The starting design was an 86-residue minibinder lying against the helices of a YlbF family regulator from a Phycisphaeraceae bacterium.

Target sequence: MGYANGRNRLWIGILTTMANTDEILRSATDLGKLIAKHKASIQLEDLVKRLRDDTDAQHILNDYNRQVQNISEKEQGGKPIEVEEKHQLEKLRAKLIQTPILRDFQMVQMDYLDLMRRVDEAIQSPITPPQPATVAEDGPLPNTNP

Starting binder: MSEEEESEEEREREELEIFQIISLFVLGVMVAAASDDDDDDDDATEDKIRQAISMLEDIIDEAGDDNPELKSQARLLIYQLRRYLR

A model of the two together, with the target as the first chain:
Amino acid sequence: MGYANGRNRLWIGILTTMANTDEILRSATDLGKLIAKHKASIQLEDLVKRLRDDTDAQHILNDYNRQVQNISEKEQGGKPIEVEEKHQLEKLRAKLIQTPILRDFQMVQMDYLDLMRRVDEAIQSPITPPQPATVAEDGPLPNTNP
Amino acid sequence: MSEEEESEEEREREELEIFQIISLFVLGVMVAAASDDDDDDDDATEDKIRQAISMLEDIIDEAGDDNPELKSQARLLIYQLRRYLR
Repeated sequence: MGYANGRNRLWIGILTTMANTDEILRSATDLGKLIAKHKASIQLEDLVKRLRDDTDAQHILNDYNRQVQNISEKEQGGKPIEVEEKHQLEKLRAKLIQTPILRDFQMVQMDYLDLMRRVDEAIQSPITPPQPATVAEDGPLPNTNP
Repeated sequence: MSEEEESEEEREREELEIFQIISLFVLGVMVAAASDDDDDDDDATEDKIRQAISMLEDIIDEAGDDNPELKSQARLLIYQLRRYLR
């Protein structure tokens, strides 16, 4: 921060138009700290801890995952999925959604993913500004200079 | 009422439903990967992680261009899953 004189301000101005890697990484770290303090991050961490202690919810989740995996392996192997397997998947999904901690986990995870999507958009916007869409009816901006 | 609007809403609902099914599978994979570090069946867990990534990549490839939110969320889950691959 020791910029003072006119020549030093010129060189500092040139340097500040280029961001170095260390500046980028420090900013990313600060952003990560803010994200970790966000409500969605805190709630997600709390739910993970509670799920580790909830054996019944873990069994429901494991049963669901086993059925999803079974169906996926059959699809990859080119085998047809039986009606009973689809019905079992829907039954397991319904049981999972009816289990409060698993339903809460899904909801908070969707909130977290929405936050991170918005963060990604905020990062990308100045790097690759969105192209203006063609707006036919609202008309173009005025081109007149006073 | 437009038939194209109804068909597009049906497609978006189906895409969301598939993503919800896969996101619950991803949740279970992440819980298994995070909670058990004593007995390792690391090859089985790694296979499940790679399978989850493949399912998410299929969602991204099959989603319409007008569903960027779904694609973005799928990519974030892939990123989280890759942290368990080592």

Binder helix 1 covered a largely hydrophobic surface that included target Leu51, Leu61, Tyr64, Leu96 and Phe105, while helix 3 rested on target Leu113, Met116 and Arg117. Structures and outcomes alike were computed: a model's judgment of the interface, not an experiment, settled each ranking. Each mutant was compared with the reference, the best design up to that point.

## Mutant 1: L24F and Q73N

Binder Leu24 touched target Tyr64, Leu96 and Gln106, and binder Gln73 touched target Leu113. Predicted binding was far stronger, and this mutant became the reference. Phe24 additionally reached target Leu61, Leu102 and Phe105, while Asn73 added a hydrogen bond to target Arg117. The ring probably filled the hydrophobic pocket better, although either replacement could have contributed.

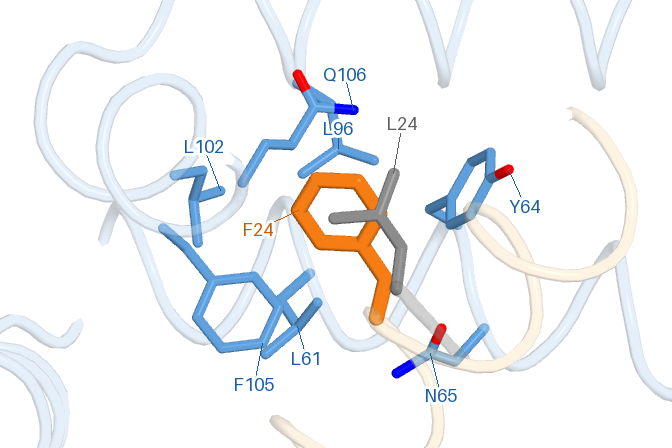
L24F, with the old side chain gray, the new one orange and target residues blue, including Leu61, Tyr64, Leu96 and Phe105. The close-ups each come from a single predicted structure, whose polar contacts are dashed; the text follows the consensus of the predictions, so the two can differ.

## Mutant 2: I21M and L76W

Binder Ile21 lay against target Val68, and binder Leu76 against target Leu113, Met116 and Arg117. The ranking hardly moved, so the reference stayed. Met21 added target Tyr64, whereas Trp76 kept only target Met116; gain and loss may have cancelled.

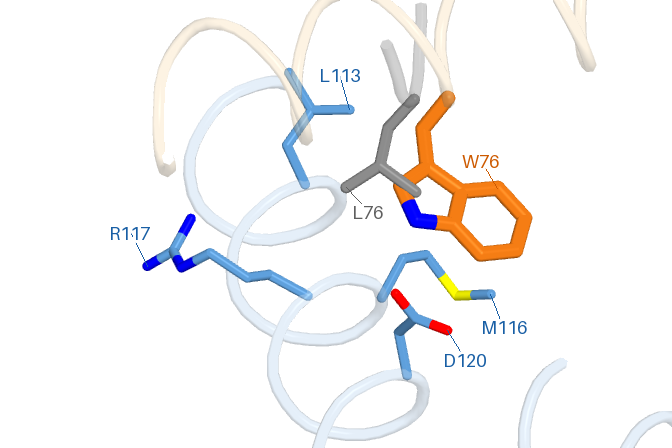
L76W beside target Leu113, Met116, Arg117 and Asp120.

## Mutant 3: Q20E and L77M

Binder Gln20 hydrogen-bonded to target Arg93, and binder Leu77 touched target Leu113. The pair was predicted to boost binding and was carried forward. Glu20 formed a salt bridge with target Arg93 and a hydrogen bond to target Gln106, while Met77 kept the old contact. Binder Gln80 also engaged target Gln109 and Tyr112. Charge pairing plausibly helped, but was not tested alone.

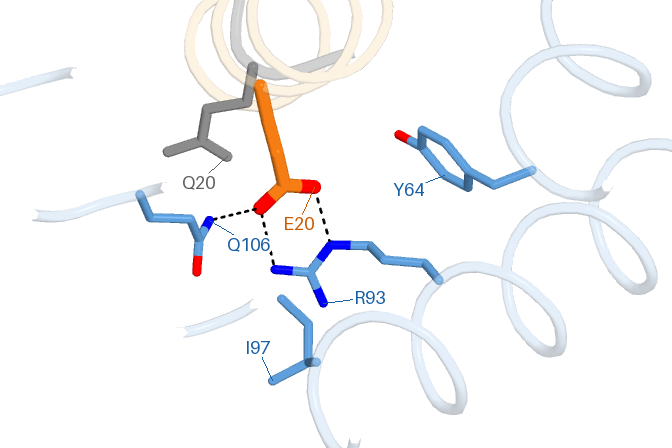
Q20E near target Tyr64, Arg93 and Gln106.

## Mutant 4: L27W and E69A

Binder Leu27 nestled among target Leu51, Leu61 and Phe105, and binder Glu69 paired with target Arg117. This mutant ranked far lower and was dropped. Trp27 traded the target leucines for Gln106 and Gln109, and Ala69 lost the salt bridge. The indole may have been too bulky for that niche, though the missing charge could also have mattered.

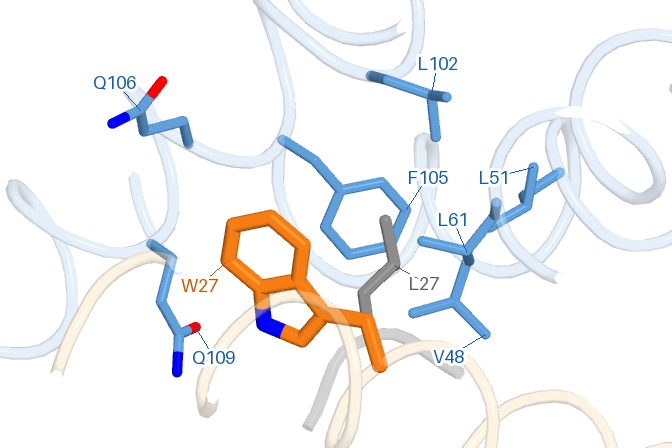
L27W among target Leu51, Leu61, Phe105 and Gln109.

## Mutant 5: F24D and F25T

Binder Phe24 occupied the hydrophobic pocket, while its neighbor Phe25 only grazed target Asn65. The mutant was expected to be a much weaker binder and was set aside. Asp24 gained a salt bridge to target Arg93 but lost target Leu61, Leu102 and Phe105; Thr25 hydrogen-bonded to target Asn65. New polar bonds apparently could not repay the lost packing and the cost of desolvating a carboxylate.

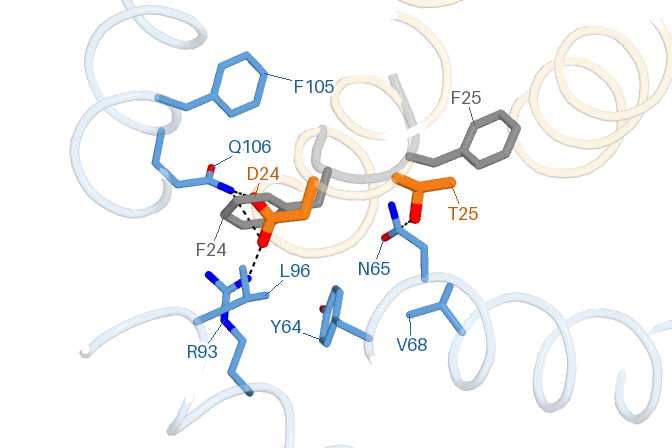
F24D and F25T with target Tyr64, Asn65, Arg93 and Leu96.

## Mutant 6: L27V and Q80V

Binder Leu27 touched target Leu51, Leu61 and Phe105, while binder Gln80 hydrogen-bonded to target Gln109 and leaned on Tyr112. Predicted binding was much weaker, leaving the reference unchanged. Val27 fell short of target Leu51, and Val80 made no lasting contact. Valine, short and a poor helix former, may have suited neither site.

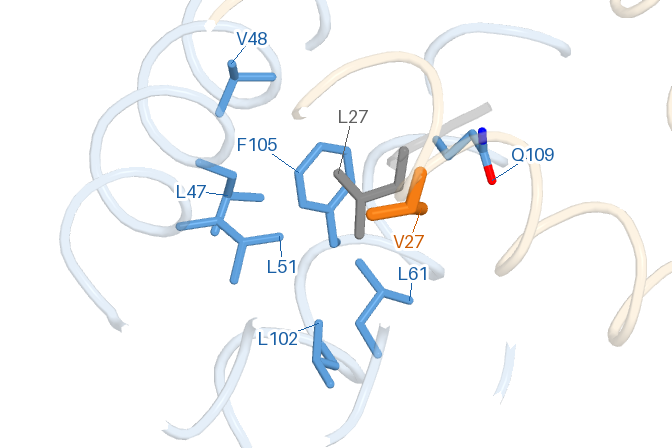
L27V amid target Leu51, Leu61 and Phe105.

## Mutant 7: F24T and Q80M

Binder Phe24 filled its pocket, and binder Gln80 met target Gln109 and Tyr112. By the model, this mutant was far less likely to bind, and it was not kept. Thr24 hydrogen-bonded to target Gln106 but lost the same hydrophobic partners as Asp24, again suggesting that the ring mattered. Met80 retained target Tyr112 without the bond to Gln109.

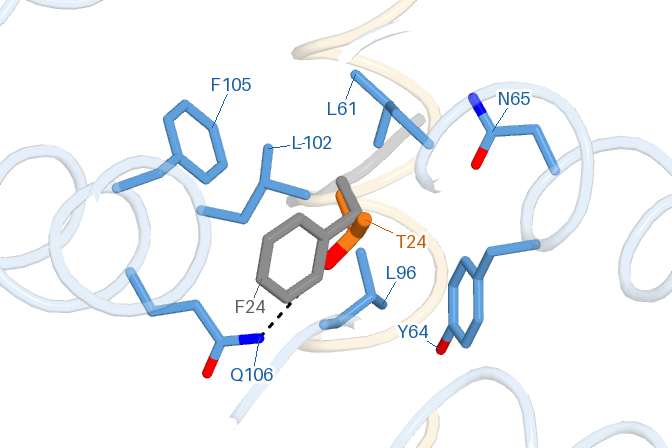
F24T surrounded by target Leu61, Tyr64, Leu102 and Phe105.

## Mutant 8: F19L and E20W

Binder Phe19 covered target Met110 and Leu113, and binder Glu20 bonded to target Arg93 and Gln106. Predicted binding was essentially unchanged, and the reference stood. Leu19 lost steady contact, while Trp20 lay on target Gln106 and Met110, perhaps compensating for the missing ring and salt bridge.

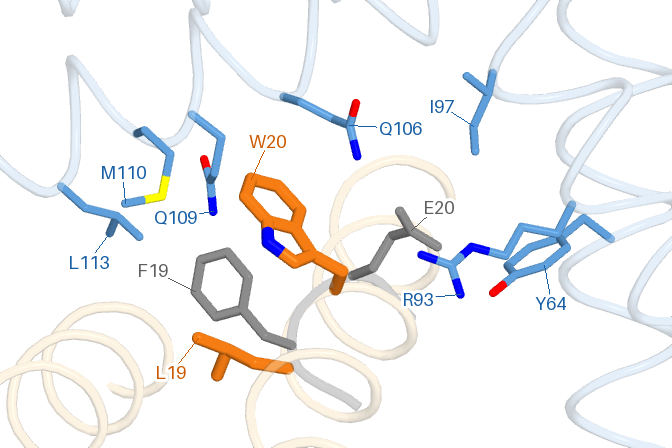
E20W and F19L near target Arg93, Gln106, Met110 and Leu113.

## Mutant 9: S23Y and L27V

Binder Ser23 and Leu27 both touched target Phe105, with Leu27 also reaching target Leu51 and Leu61. The replacements were predicted to diminish binding sharply and were discarded. Tyr23 met target Gln106, Gln109 and Met110, but Val27 kept only target Phe105. Another large drop with Val27 suggested that leucine's reach mattered, although valine was never tried alone.

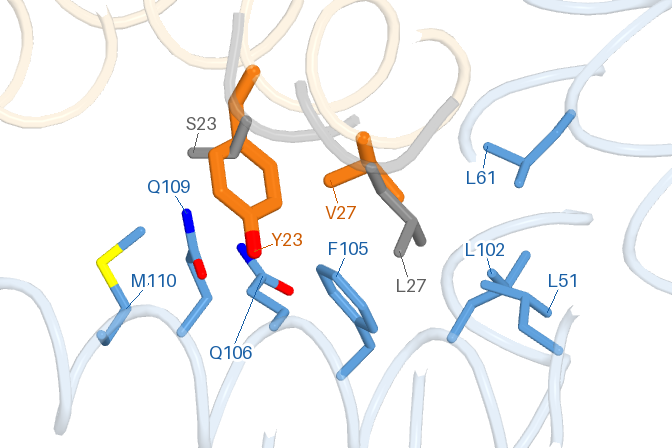
L27V and S23Y with target Leu51, Leu61, Phe105 and Met110.

## Mutant 10: I21L and S72P

Binder Ile21 touched target Val68, and binder Ser72 brushed target Arg117. The mutant ranked about level and was not adopted. Leu21 preserved the contact, as might be expected of an isomer, and Pro72 rested on target Arg117. Proline was perhaps tolerated because it sat early in helix 3.

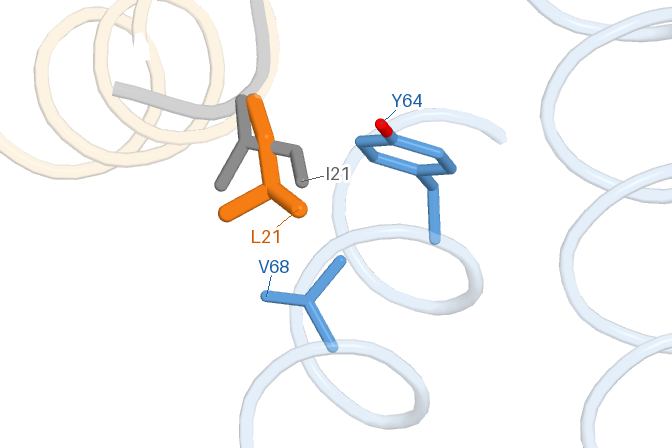
I21L beside target Tyr64 and Val68.

## Mutant 11: F25A and Y79R

Binder Phe25 scarcely reached target Asn65, and binder Tyr79 had no consistent partner. This mutant ranked higher and became the reference. Ala25 remained marginal, Arg79 formed a salt bridge with target Asp120, and binder Ser72 gained a hydrogen bond to target Arg117. The charge pair may have helped, but so might removing an underused ring.

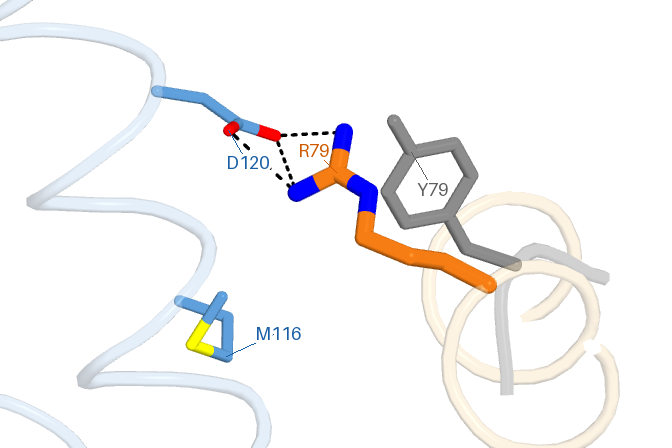
Y79R beside target Met116 and Asp120.

## Mutant 12: R79L and Q80Y

Binder Arg79 paired with target Asp120, and binder Gln80 engaged target Gln109 and Tyr112. Predicted binding was far weaker, so neither replacement was retained. Leu79 had no steady partner, Tyr80 only skimmed target Tyr112, and binder Leu76 lost target Leu113. Helix 3 seemed to sit less snugly.

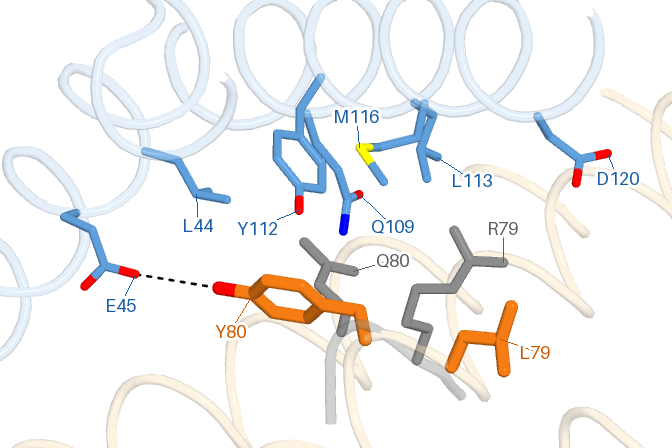
Q80Y and R79L near target Gln109, Tyr112 and Asp120.

## Mutant 13: D38K and L76I

Binder Asp38, in a loop, had no stable target contact; binder Leu76 touched target Leu113, Met116 and Arg117. The model saw little difference, and the reference remained. Lys38 stayed unengaged, while Ile76 kept leucine's partners and added target Tyr112, apparently an equivalent hydrophobic fit.

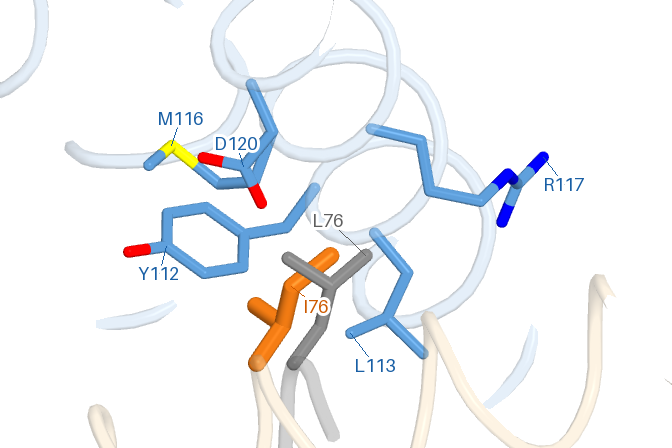
L76I with target Tyr112, Leu113, Met116 and Arg117.

## Mutant 14: G28S and L76I

Binder Gly28 lightly touched target Leu61 and Asn65, and binder Leu76 sat on the patch around target Met116. Predicted binding stayed about the same, as did the choice of reference. Ser28 met target Leu61 and hydrogen-bonded to Asn65, while Ile76 preserved the packing. The added bond may merely have replaced one to water.

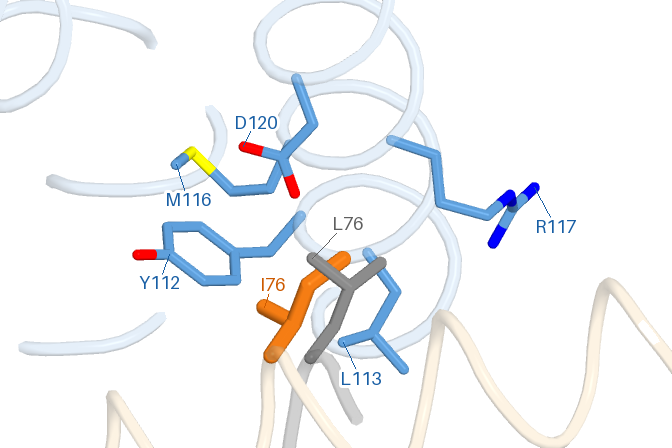
L76I against target Leu113, Met116 and Arg117.

## Mutant 15: S72Q and L76I

Binder Ser72 hydrogen-bonded to target Arg117, which binder Leu76 also touched. The mutant ranked alongside the reference without displacing it. Gln72 lay against target Arg117 and bonded to Asp120 instead, seemingly an even trade, and Ile76 held the same patch.

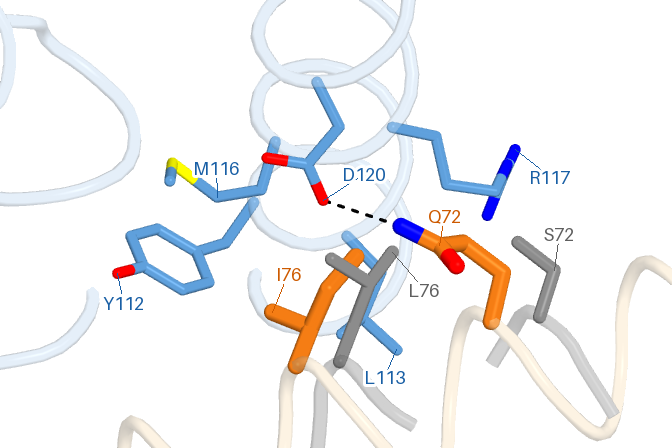
L76I and S72Q near target Met116, Arg117 and Asp120.

## Mutant 16: D36G and R79L

Binder Asp36 and Arg79 made salt bridges with target Arg52 and Asp120, respectively. Expected binding scarcely changed, and the reference was kept. Both bridges vanished, though binder Arg83 gained one with target Glu45. Neither seemed essential, which pointed to Q80Y as the likelier cause of mutant 12's drop.

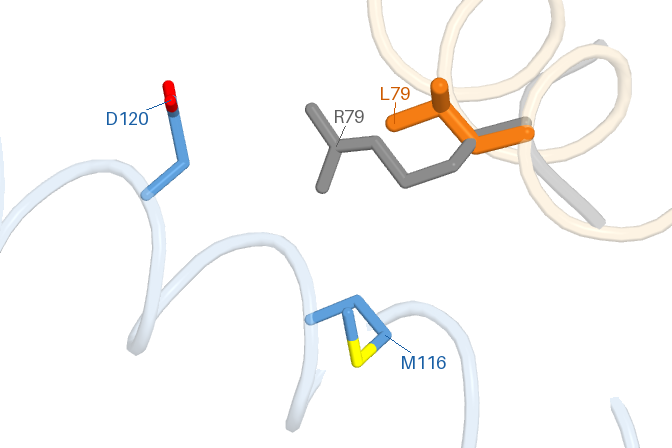
R79L beside target Met116 and Asp120.

## Mutant 17: E20W and L76M

Binder Glu20 paired with target Arg93 and touched Gln106; binder Leu76 covered target Leu113, Met116 and Arg117. This mutant ranked lower and was dropped. Trp20 exchanged the salt bridge for packing against target Gln106, Gln109 and Met110, and Met76 added target Asp120. Since E20W had been tolerated in mutant 8, the contacts did not clearly explain the decline.

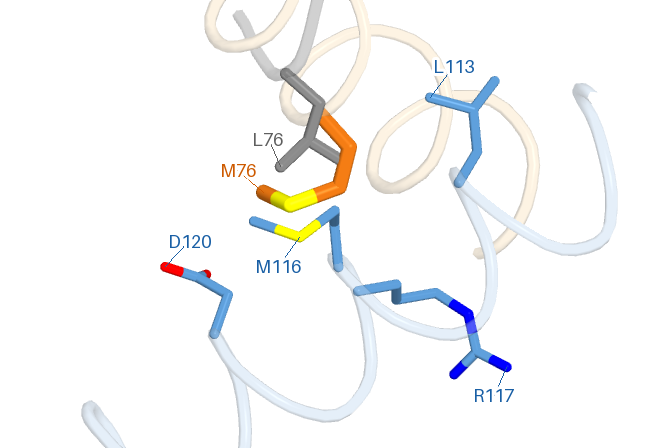
L76M among target Leu113, Met116, Arg117 and Asp120.

## The final design and what the target favored

Mutant 11 was the best overall, carrying Q20E, L24F, F25A, Q73N, L77M and Y79R. It ranked far higher than the start, with a confidently predicted interface.

Final binder: MSEEEESEEEREREELEIFEIISFAVLGVMVAAASDDDDDDDDATEDKIRQAISMLEDIIDEAGDDNPELKSNARLMIRQLRRYLR

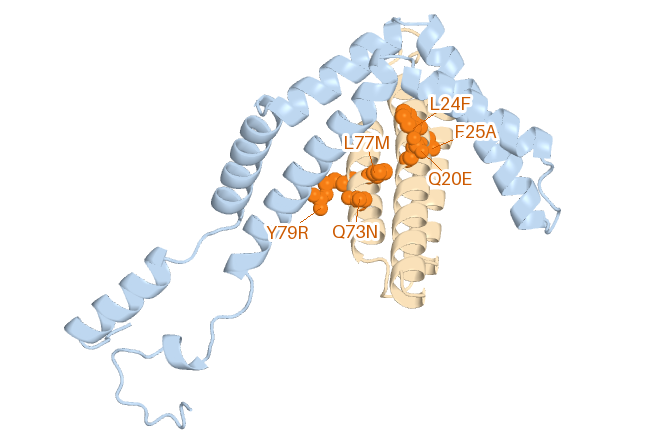
The final complex, with the target pale blue, the binder pale orange and side chains that differ from the start as orange spheres.

The predictions favored a hydrophobic core on binder helix 1: phenylalanine at 24, in the pocket lined by target Leu61, Tyr64, Leu96, Leu102 and Phe105, and leucine at 27, reaching target Leu51. On binder helix 3, they favored leucine or isoleucine at 76, over target Leu113 and Met116, and glutamine at 80, bonding to target Gln109. Because replacements came in pairs, these assignments remained inferences.

Around that core, binder Glu20, Asn73 and Arg79 complemented target Arg93, Arg117 and Asp120, although individual salt bridges could be lost without a predicted penalty. The changes to avoid were those seen in the steepest predicted losses: small polar or charged side chains at binder position 24, valine or tryptophan at 27, and hydrophobic or aromatic substitutes for Gln80.